Mutating a minibinder against cerato-platanin

The target is a cerato-platanin from Polyporales, a member of a family of small secreted fungal proteins.

Target sequence: MRFTSALAAVALLFAPAALAQSQVTVAYDETYDNSDQSLATTSCSDGANGLLTKGYTTFGSLPDFPYIGAATAVTGWNSAGCGTCWQISYNGNTINVLAVDHAGDGFNLSLEALNVLTDNQAEALGRVTATATQVDSSVCGL

Starting binder, 65 residues: MLTKEEFLEYFHENFIKKYYSLKRQDKDPKLSEEDKKELREFYEKYPEYFKKHPDKYKVYLEIMQ

Predicted complex (target, then binder):
Amino acid sequence: MRFTSALAAVALLFAPAALAQSQVTVAYDETYDNSDQSLATTSCSDGANGLLTKGYTTFGSLPDFPYIGAATAVTGWNSAGCGTCWQISYNGNTINVLAVDHAGDGFNLSLEALNVLTDNQAEALGRVTATATQVDSSVCGL
Amino acid sequence: MLTKEEFLEYFHENFIKKYYSLKRQDKDPKLSEEDKKELREFYEKYPEYFKKHPDKYKVYLEIMQ
């Protein structure tokens, strides 16, 4: 008994769209390295979605400081994007950053975070193109 | 006439961002006297907000100096 399965190759190759990641620009802003900077100065301050409202006070009070920054997901004051966590990958390095402020484009991270992402090339590069995807906020410690 | 939440967004987007952007650049972040007058009027309209949000009150005082 021999099963020569000449199954007609109606092999529909599925294009996996479920793994698409966004290409974004990522730069640094040293204000996000300042542990004493008040969250009251950010878009994610008060309001229902704010980080002050959740009981944090300064950047240094955040559980993943200094892996924080501004993100376009934060559209303005009290955005639903406040406190979202973003996995950013560049040249084989991956970091997770908490969105705490508005950015007009991409991300502006602490200098320390961008140095980890870029193998200590943050100042030399200034800005990189990376991939980003949202992950559960517990990954950033919220 | 702005709602309280619309004014809070306006306060952030037009004063807080500008002030701290200039300060980060080591520039004088001083607001114009017209801008300070506008902000003082908002403070006077919403005193209970600033009582409940002492961190925002500290930002207001810093900007107004």
């Amino acid at each position: 008994m021999r099963f020569t399965s000449a199954l007609a190759a109606v092999a529909l190759l599925f294009a996996p769209a479920a793994l698409a990641q966004s290409q974004v620009t990522v730069a640094y802003d040293e204000t996000y390295d300042n542990s004493d900077q008040s969250l009251a100065t950010t878009s994610c301050s008060d309001g229902a979605n704010g980080l002050l409202t959740k009981g944090y006070t300064t950047f240094g009070s955040l559980p993943d400081f200094p892996y924080i920054g501004a993100a376009t997901a934060v559209t303005g004051w009290n955005s639903a994007g406040c406190g979202t966590c973003w996995q950013i990958s560049y040249n084989g390095n991956t970091i997770n950053v908490l969105a705490v402020d508005h950015a007009g484009d991409g991300f502006n991270l602490s200098l320390e975070a961008l140095n980890v992402l870029t193998d200590n090339q943050a100042e030399a590069l200034g800005r990189v193109t990376a991939t980003a995807t949202q992950v559960d906020s517990s990954v950033c410690g919220l | 006439m702005l709602t309280k939440e619309e004014f809070l967004e306006y306060f952030h987007e037009n004063f807080i961002k500008k002030y701290y952007s200039l300060k980060r650049q080591d520039k004088d972040p001083k607001l114009s006297e017209e801008d300070k007058k506008e902000l003082r009027e908002f403070y006077e309209k919403y005193p209970e907000y600033f009582k409940k949000h002492p961190d925002k009150y500290k930002v207001y005082l810093e900007i107004m100096q």

The site on the target combines helical residues, including Ala40, Thr41 and Leu52, with loops bearing Thr42, Ser43, Trp77, His102 and the acidic Asp29, Asp46 and Asp101. The binder meets it mainly with helices 1 and 4. All structures here are models, and every binding effect is a prediction drawn from them.

Each round mutates the incumbent, the best design so far. Residues belong to the binder unless assigned to the target.

Round 1. With Asp55His, recognition of the target is predicted to deteriorate. Asp55, on helix 4, rests against target Leu52. A bulkier ring may fit poorly there, but the variant has no reliable pose to confirm this. The starting design stays.

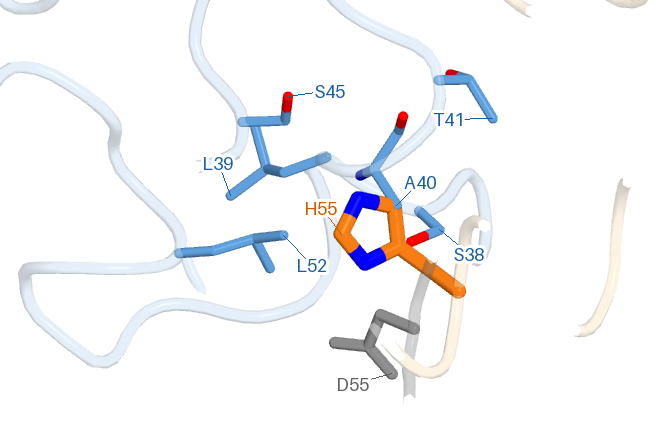
Asp55His overlaid on the earlier pose near target Ala40 and Leu52, with the old side chain gray, the new one orange and target residues blue. The close-ups each come from a single predicted structure, whose polar contacts are dashed; some don't hold up in repeat predictions, and the text doesn't count them.

Round 2. The binder is changed by Glu5Gly, His12Glu and Glu13Asp, and predicted binding is impaired. On helix 1, Glu5 lies against target Trp77, Glu13 grazes it, and His12 hydrogen-bonds to the side chain and backbone of target Ser43. Losing those bonds could hurt, as could a helix-loosening glycine. The new pose is uncertain, and all three are dropped.

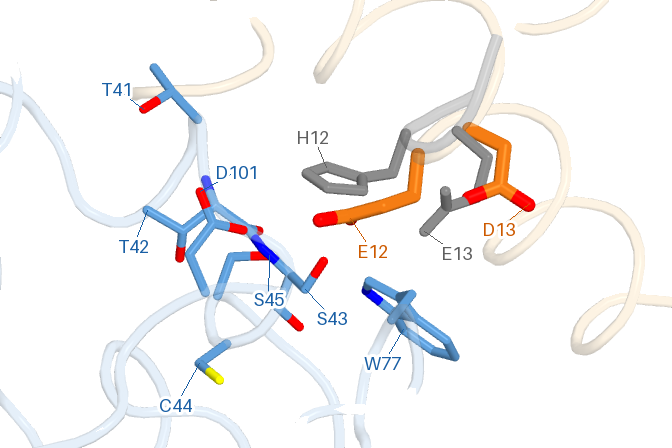
His12Glu and Glu13Asp overlaid on the earlier pose near target Thr42, Ser43 and Trp77.

Round 3. Once Ile16Glu and Lys56Glu are introduced, the model expects a weaker binder. Ile16 covers target Thr41, while Lys56 hydrogen-bonds to target Ser45 and the backbone of target Ala40. Burying a charge against the threonine could be costly, though neither mutation is isolated and no dependable pose emerges. The pair is discarded.

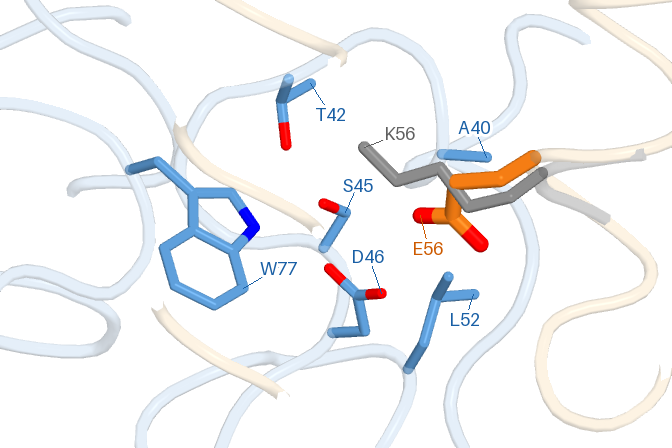
Lys56Glu overlaid on the earlier pose near target Ala40, Ser45 and Asp46.

Round 4. A quick pass on Glu5Arg, Leu8Ile and Arg24Tyr: together they seem binding-neutral in the model. Glu5 and Leu8 lean on target Trp77, and Arg24 forms a salt bridge with target Asp29 that tyrosine cannot make. With the new pose unresolved, the tie is unexplained and may hide offsetting effects. The incumbent stays.

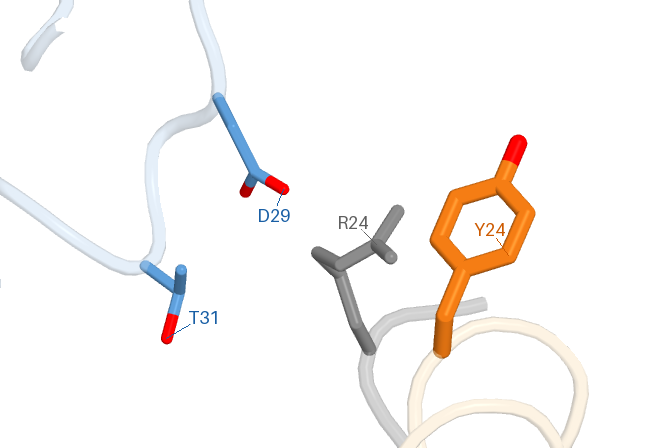
Arg24Tyr overlaid on the earlier pose beside target Asp29 and Thr31.

Round 5. Per the model, binding after Ile16Tyr moves downward. A large aromatic ring may crowd the spot where isoleucine meets target Thr41, although the variant cannot be placed with confidence. Ile16 is retained.

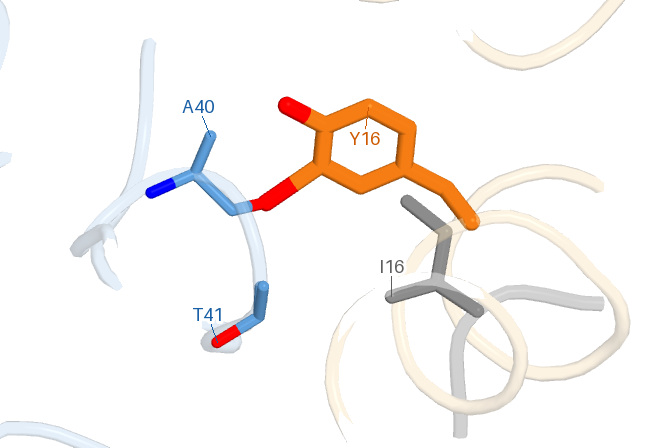
Ile16Tyr beside target Ala40 and Thr41.

Round 6. The variant with Lys17Tyr and Asp55Glu may well bind more tightly than the incumbent, the model suggests. Lys17 only brushes target His102, whereas Tyr17 sets its ring against it. Glu55, one carbon longer than aspartate, keeps target Leu52 and also reaches target Ala40. His12 trades packing on target Thr42 for a hydrogen bond to target Trp77. Either mutation could supply the gain, and both are carried forward.

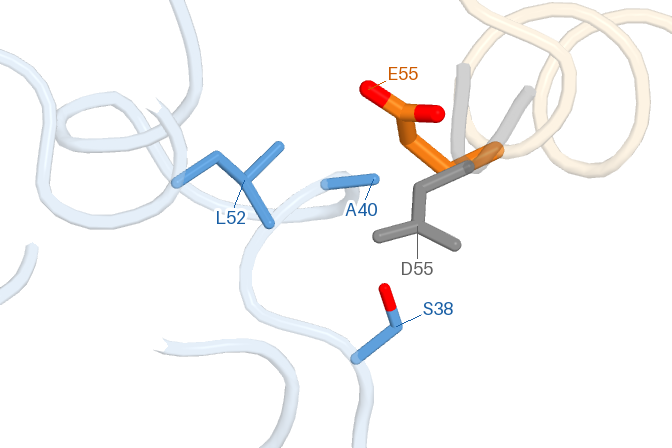
Asp55Glu near target Ser38, Ala40 and Leu52.

Round 7. Should Lys56Glu be made alone, recognition is expected to improve. Local contacts do not explain this: lysine's hydrogen bonds and a salt bridge to target Asp46 give way to like charges close together. The benefit may lie in small shifts elsewhere, as Leu8 meets target Asp46, His12 bonds to the backbone of target Thr42, and Glu13 settles on target Trp77. Glu56 is kept. This casts suspicion on Ile16Glu in round 3, although the background differs.

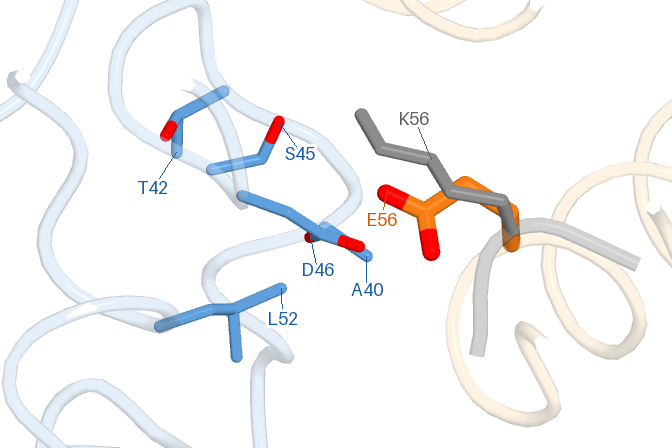
Lys56Glu near target Ala40, Ser45 and Asp46.

Round 8. The binder is changed by Tyr20Gln, and a large predicted impairment follows. Tyr20, on helix 1, lies against target Thr41. Flexible, polar glutamine probably cannot replace that broad ring surface, and the model finds no convincing pose. Tyr20 stays.

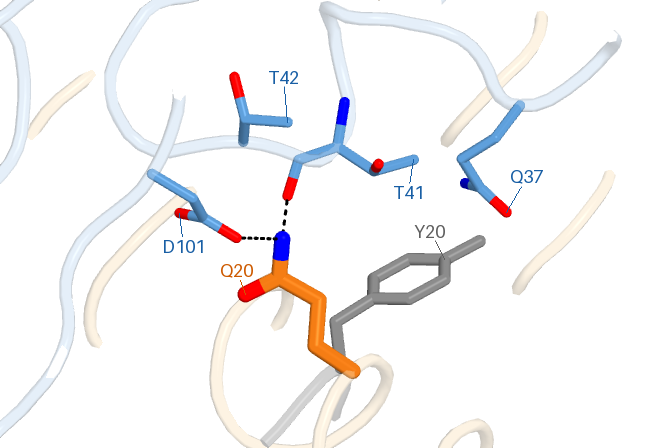
Tyr20Gln near target Gln37, Thr41 and Asp101.

Round 9. Once Glu55Asp and Val59Glu are introduced, the binder becomes much weaker in prediction. In the incumbent, Glu55 hydrogen-bonds to target Ser38 and touches target Leu52, while Val59 covers target Ala40. Aspartate may fall short of the serine, and glutamate brings charge to a nonpolar contact. No firm pose separates these possibilities, and both are rejected.

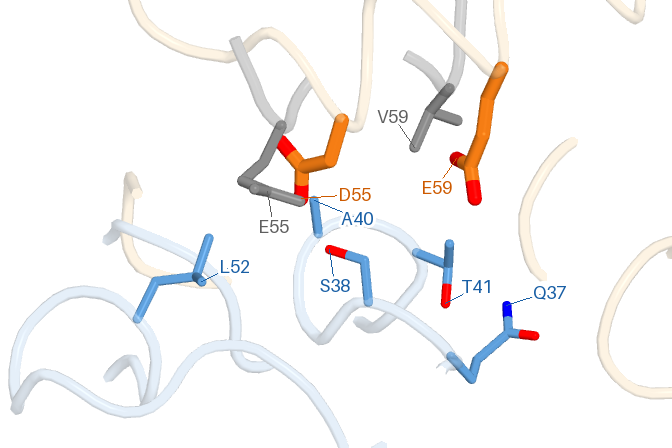
Glu55Asp and Val59Glu overlaid on the earlier pose near target Ser38, Ala40 and Leu52.

Round 10. A quick pass on Glu5Arg: it seems to hurt modeled binding badly. Glu5 now only skims target Trp77, and the variant's pose is unsettled, so contacts explain little. The same mutation was part of the neutral set in round 4, suggesting that its effect depends on context. Glu5 stays.

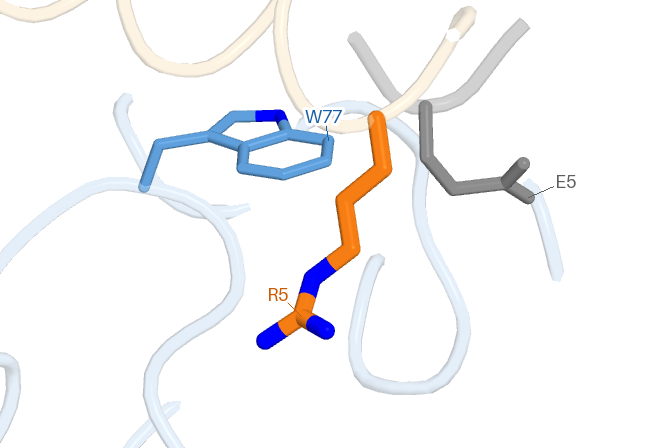
Glu5Arg beside target Trp77.

Round 11. Per the model, binding after Glu55Leu moves downward. Leucine preserves the packing on target Leu52 but cannot hydrogen-bond to target Ser38. Nonpolar contact alone appears insufficient here, so Glu55 is retained.

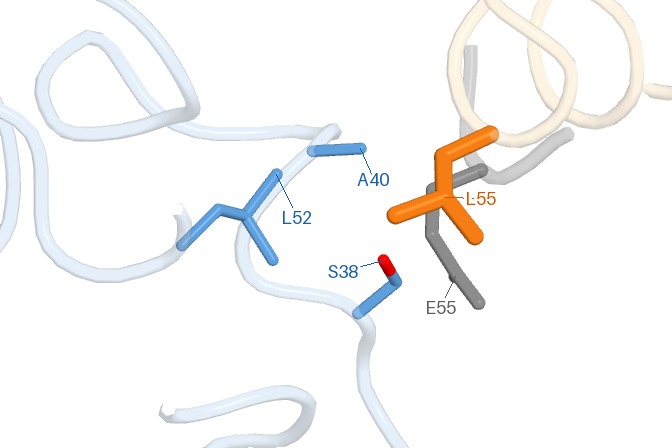
Glu55Leu near target Ser38, Ala40 and Leu52.

Round 12. The variant with Glu9Ile, Glu13Thr and Glu55Phe is predicted to bind far less tightly than the incumbent. Glu9 and Glu13 both lie along target Trp77, and Glu13 hydrogen-bonds to its backbone. Short, branched replacements may lack the reach, while phenylalanine cannot bond to target Ser38. The pose is doubtful and the blame cannot be divided. None is kept.

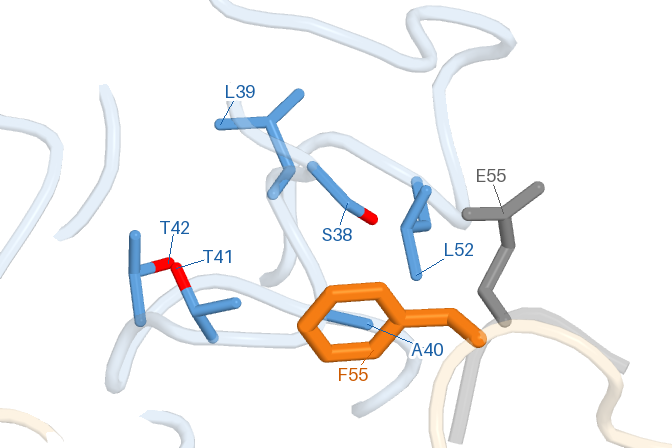
Glu55Phe overlaid on the earlier pose near target Ser38, Ala40 and Leu52.

Round 13. With Glu13Gln and Arg24His, recognition is expected to deteriorate sharply. Arg24 here touches target Asp29, hydrogen-bonds to target Tyr32 and forms a salt bridge with target Asp101. Histidine, shorter and mostly neutral, seems a poor match for this acidic patch. Gln13 could also disturb the bond to target Trp77, and no trustworthy pose settles the matter. Both are dropped.

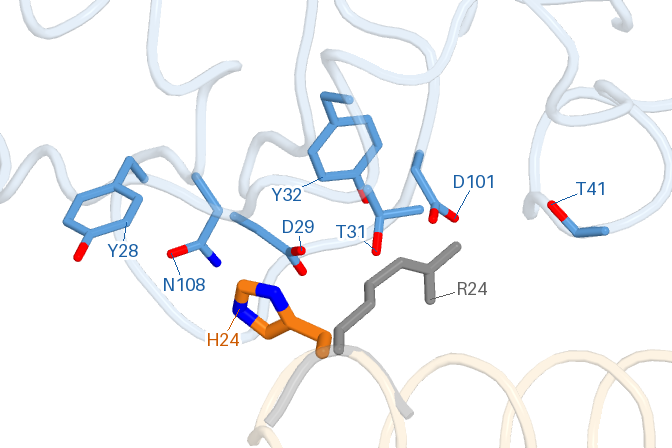
Arg24His overlaid on the earlier pose near target Asp29, Tyr32 and Asp101.

Round 14. The binder is changed by Ile16Val, and the computed result is enhanced binding. Valine, one carbon smaller, keeps the same contact with target Thr41. Together with the setbacks involving tyrosine and glutamate, this suggests a tight space suited to a compact nonpolar group. Val16 joins the incumbent.

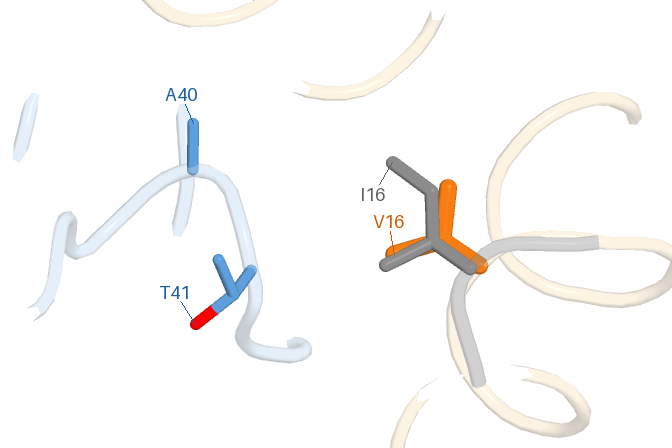
Ile16Val beside target Ala40 and Thr41.

Round 15. Once Leu8Lys and Glu55Phe are introduced, the model expects a far weaker binder. Leu8 sits against target Asp46 and Trp77. Lysine might pair with the aspartate but could pack less well on the indole, and Phe55 again forfeits the bond to target Ser38. Neither is tested alone, no clear pose forms, and both are discarded.

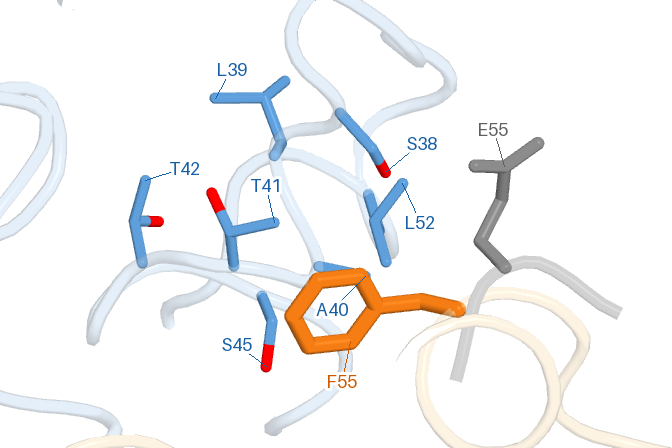
Glu55Phe overlaid on the earlier pose near target Ser38, Thr41 and Leu52.

Round 16. A quick pass on Tyr49Asn: it seems to hurt predicted binding severely. Neither side chain at this helix 3 position holds a steady target contact, although Tyr49 bonded to target Asp46 in the starting design. Elsewhere, Tyr17 gains a hydrogen bond to target His102, while Glu5 loses one to the backbone of target Ala48 and Glu56 one to target Ser45. The ring may support the binder's own shape. Tyr49 stays.

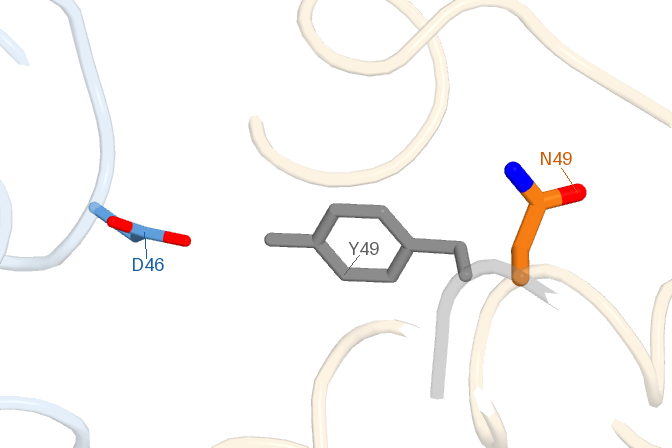
Tyr49Asn near target Asp46.

Round 17. Per the model, binding after Arg40Lys and Glu56Gln moves upward. Position 40, on helix 2, has no lasting target contact before or after. Gln56 removes the like-charge pairing with target Asp46, and its amide donates a hydrogen bond to the backbone of target Ala40. His12 gains bonds to target Asp46 and Trp77, and Tyr49 meets that aspartate again. Glutamine is the likelier cause, though it is not isolated. Both are carried forward.

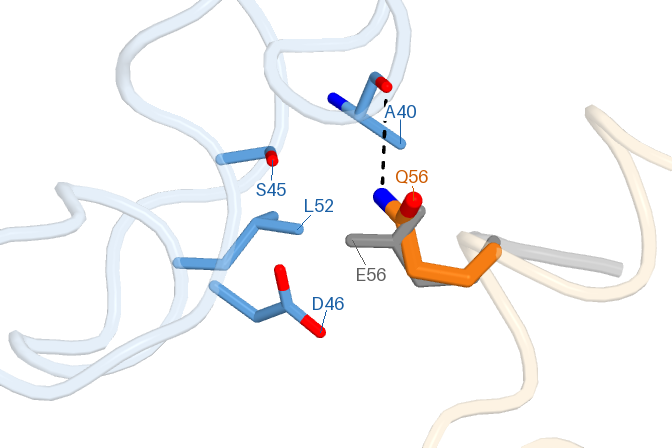
Glu56Gln near target Ala40, Ser45 and Asp46.

Round 18. The variant with Lys4Glu, Leu22Lys and Lys58Glu may well bind more tightly than the incumbent, according to the model. None of these positions, on helices 1 and 4, steadily touches the target. His12 shifts from target Asp46 and Trp77 toward target Thr42, and Leu8 regains target Asp46. Any benefit is presumably indirect, perhaps through surface charge or helix stability. All three are kept.

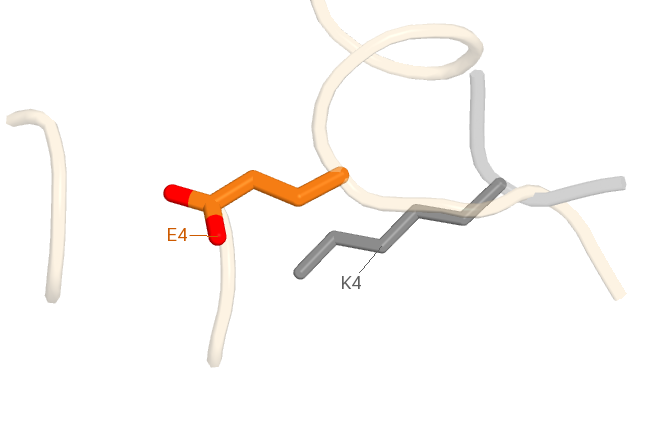
Lys4Glu, with the old binder overlaid on the new pose and no target residue close enough to draw.

Round 19. Should Lys18Pro be made, recognition is predicted to improve. Neither residue has a persistent target contact, so the interface offers no explanation. Proline tends to bend a helix and might adjust how helix 1 presents its neighboring tyrosines. Pro18 is kept.

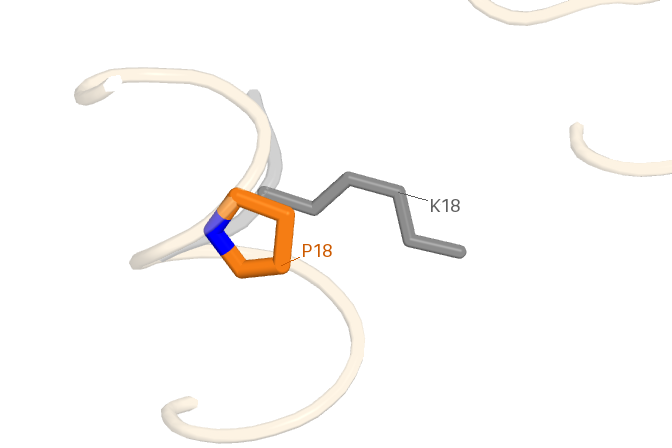
Lys18Pro, with no target residue close enough to draw.

The round 19 design is the overall best, with a confidently modeled interface and far better predicted binding than the start. It carries Lys4Glu, Ile16Val, Lys17Tyr, Lys18Pro, Leu22Lys, Arg40Lys, Asp55Glu, Lys56Gln and Lys58Glu.

Final binder: MLTEEEFLEYFHENFVYPYYSKKRQDKDPKLSEEDKKELKEFYEKYPEYFKKHPEQYEVYLEIMQ

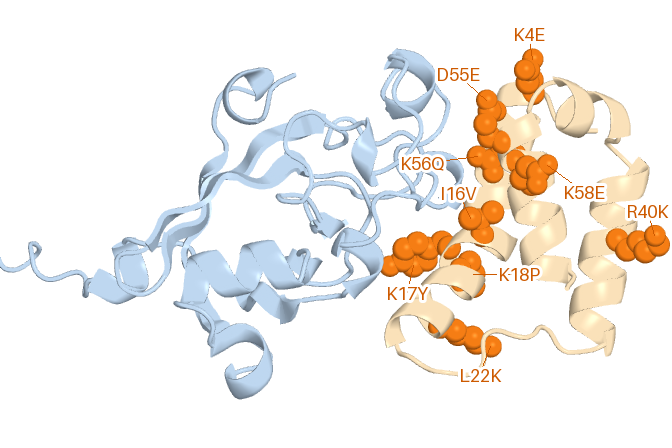
The final complex, with the target pale blue, the binder pale orange and side chains that differ from the start as orange spheres.

Along helix 1, the predictions favor surrounding target Trp77 with Leu8 and the long glutamates at 5, 9 and 13, while His12 hydrogen-bonds to target Thr42 and Ser43. Target Thr41 appears to want a compact nonpolar residue at 16 and an aromatic ring at 20. The best design also sets Tyr17 against target His102 and Arg24 against target Asp29 and Asp101, though neither choice is tested alone.

On helix 4, the predictions favor a long polar side chain at 55 beside target Leu52, a neutral amide at 56 bonding to target Ala40 and Asp46, and a small nonpolar residue at 59 over that alanine. Tyr49 and Pro18 are favored despite lying outside the final contacts.

The predictions argue against bulk at 16, glutamine at 20, asparagine at 49, histidine or leucine at 55, and arginine alone at 5. On weaker evidence from combined mutations, they also discourage phenylalanine at 55 and negative charge at 12, 16 or 59.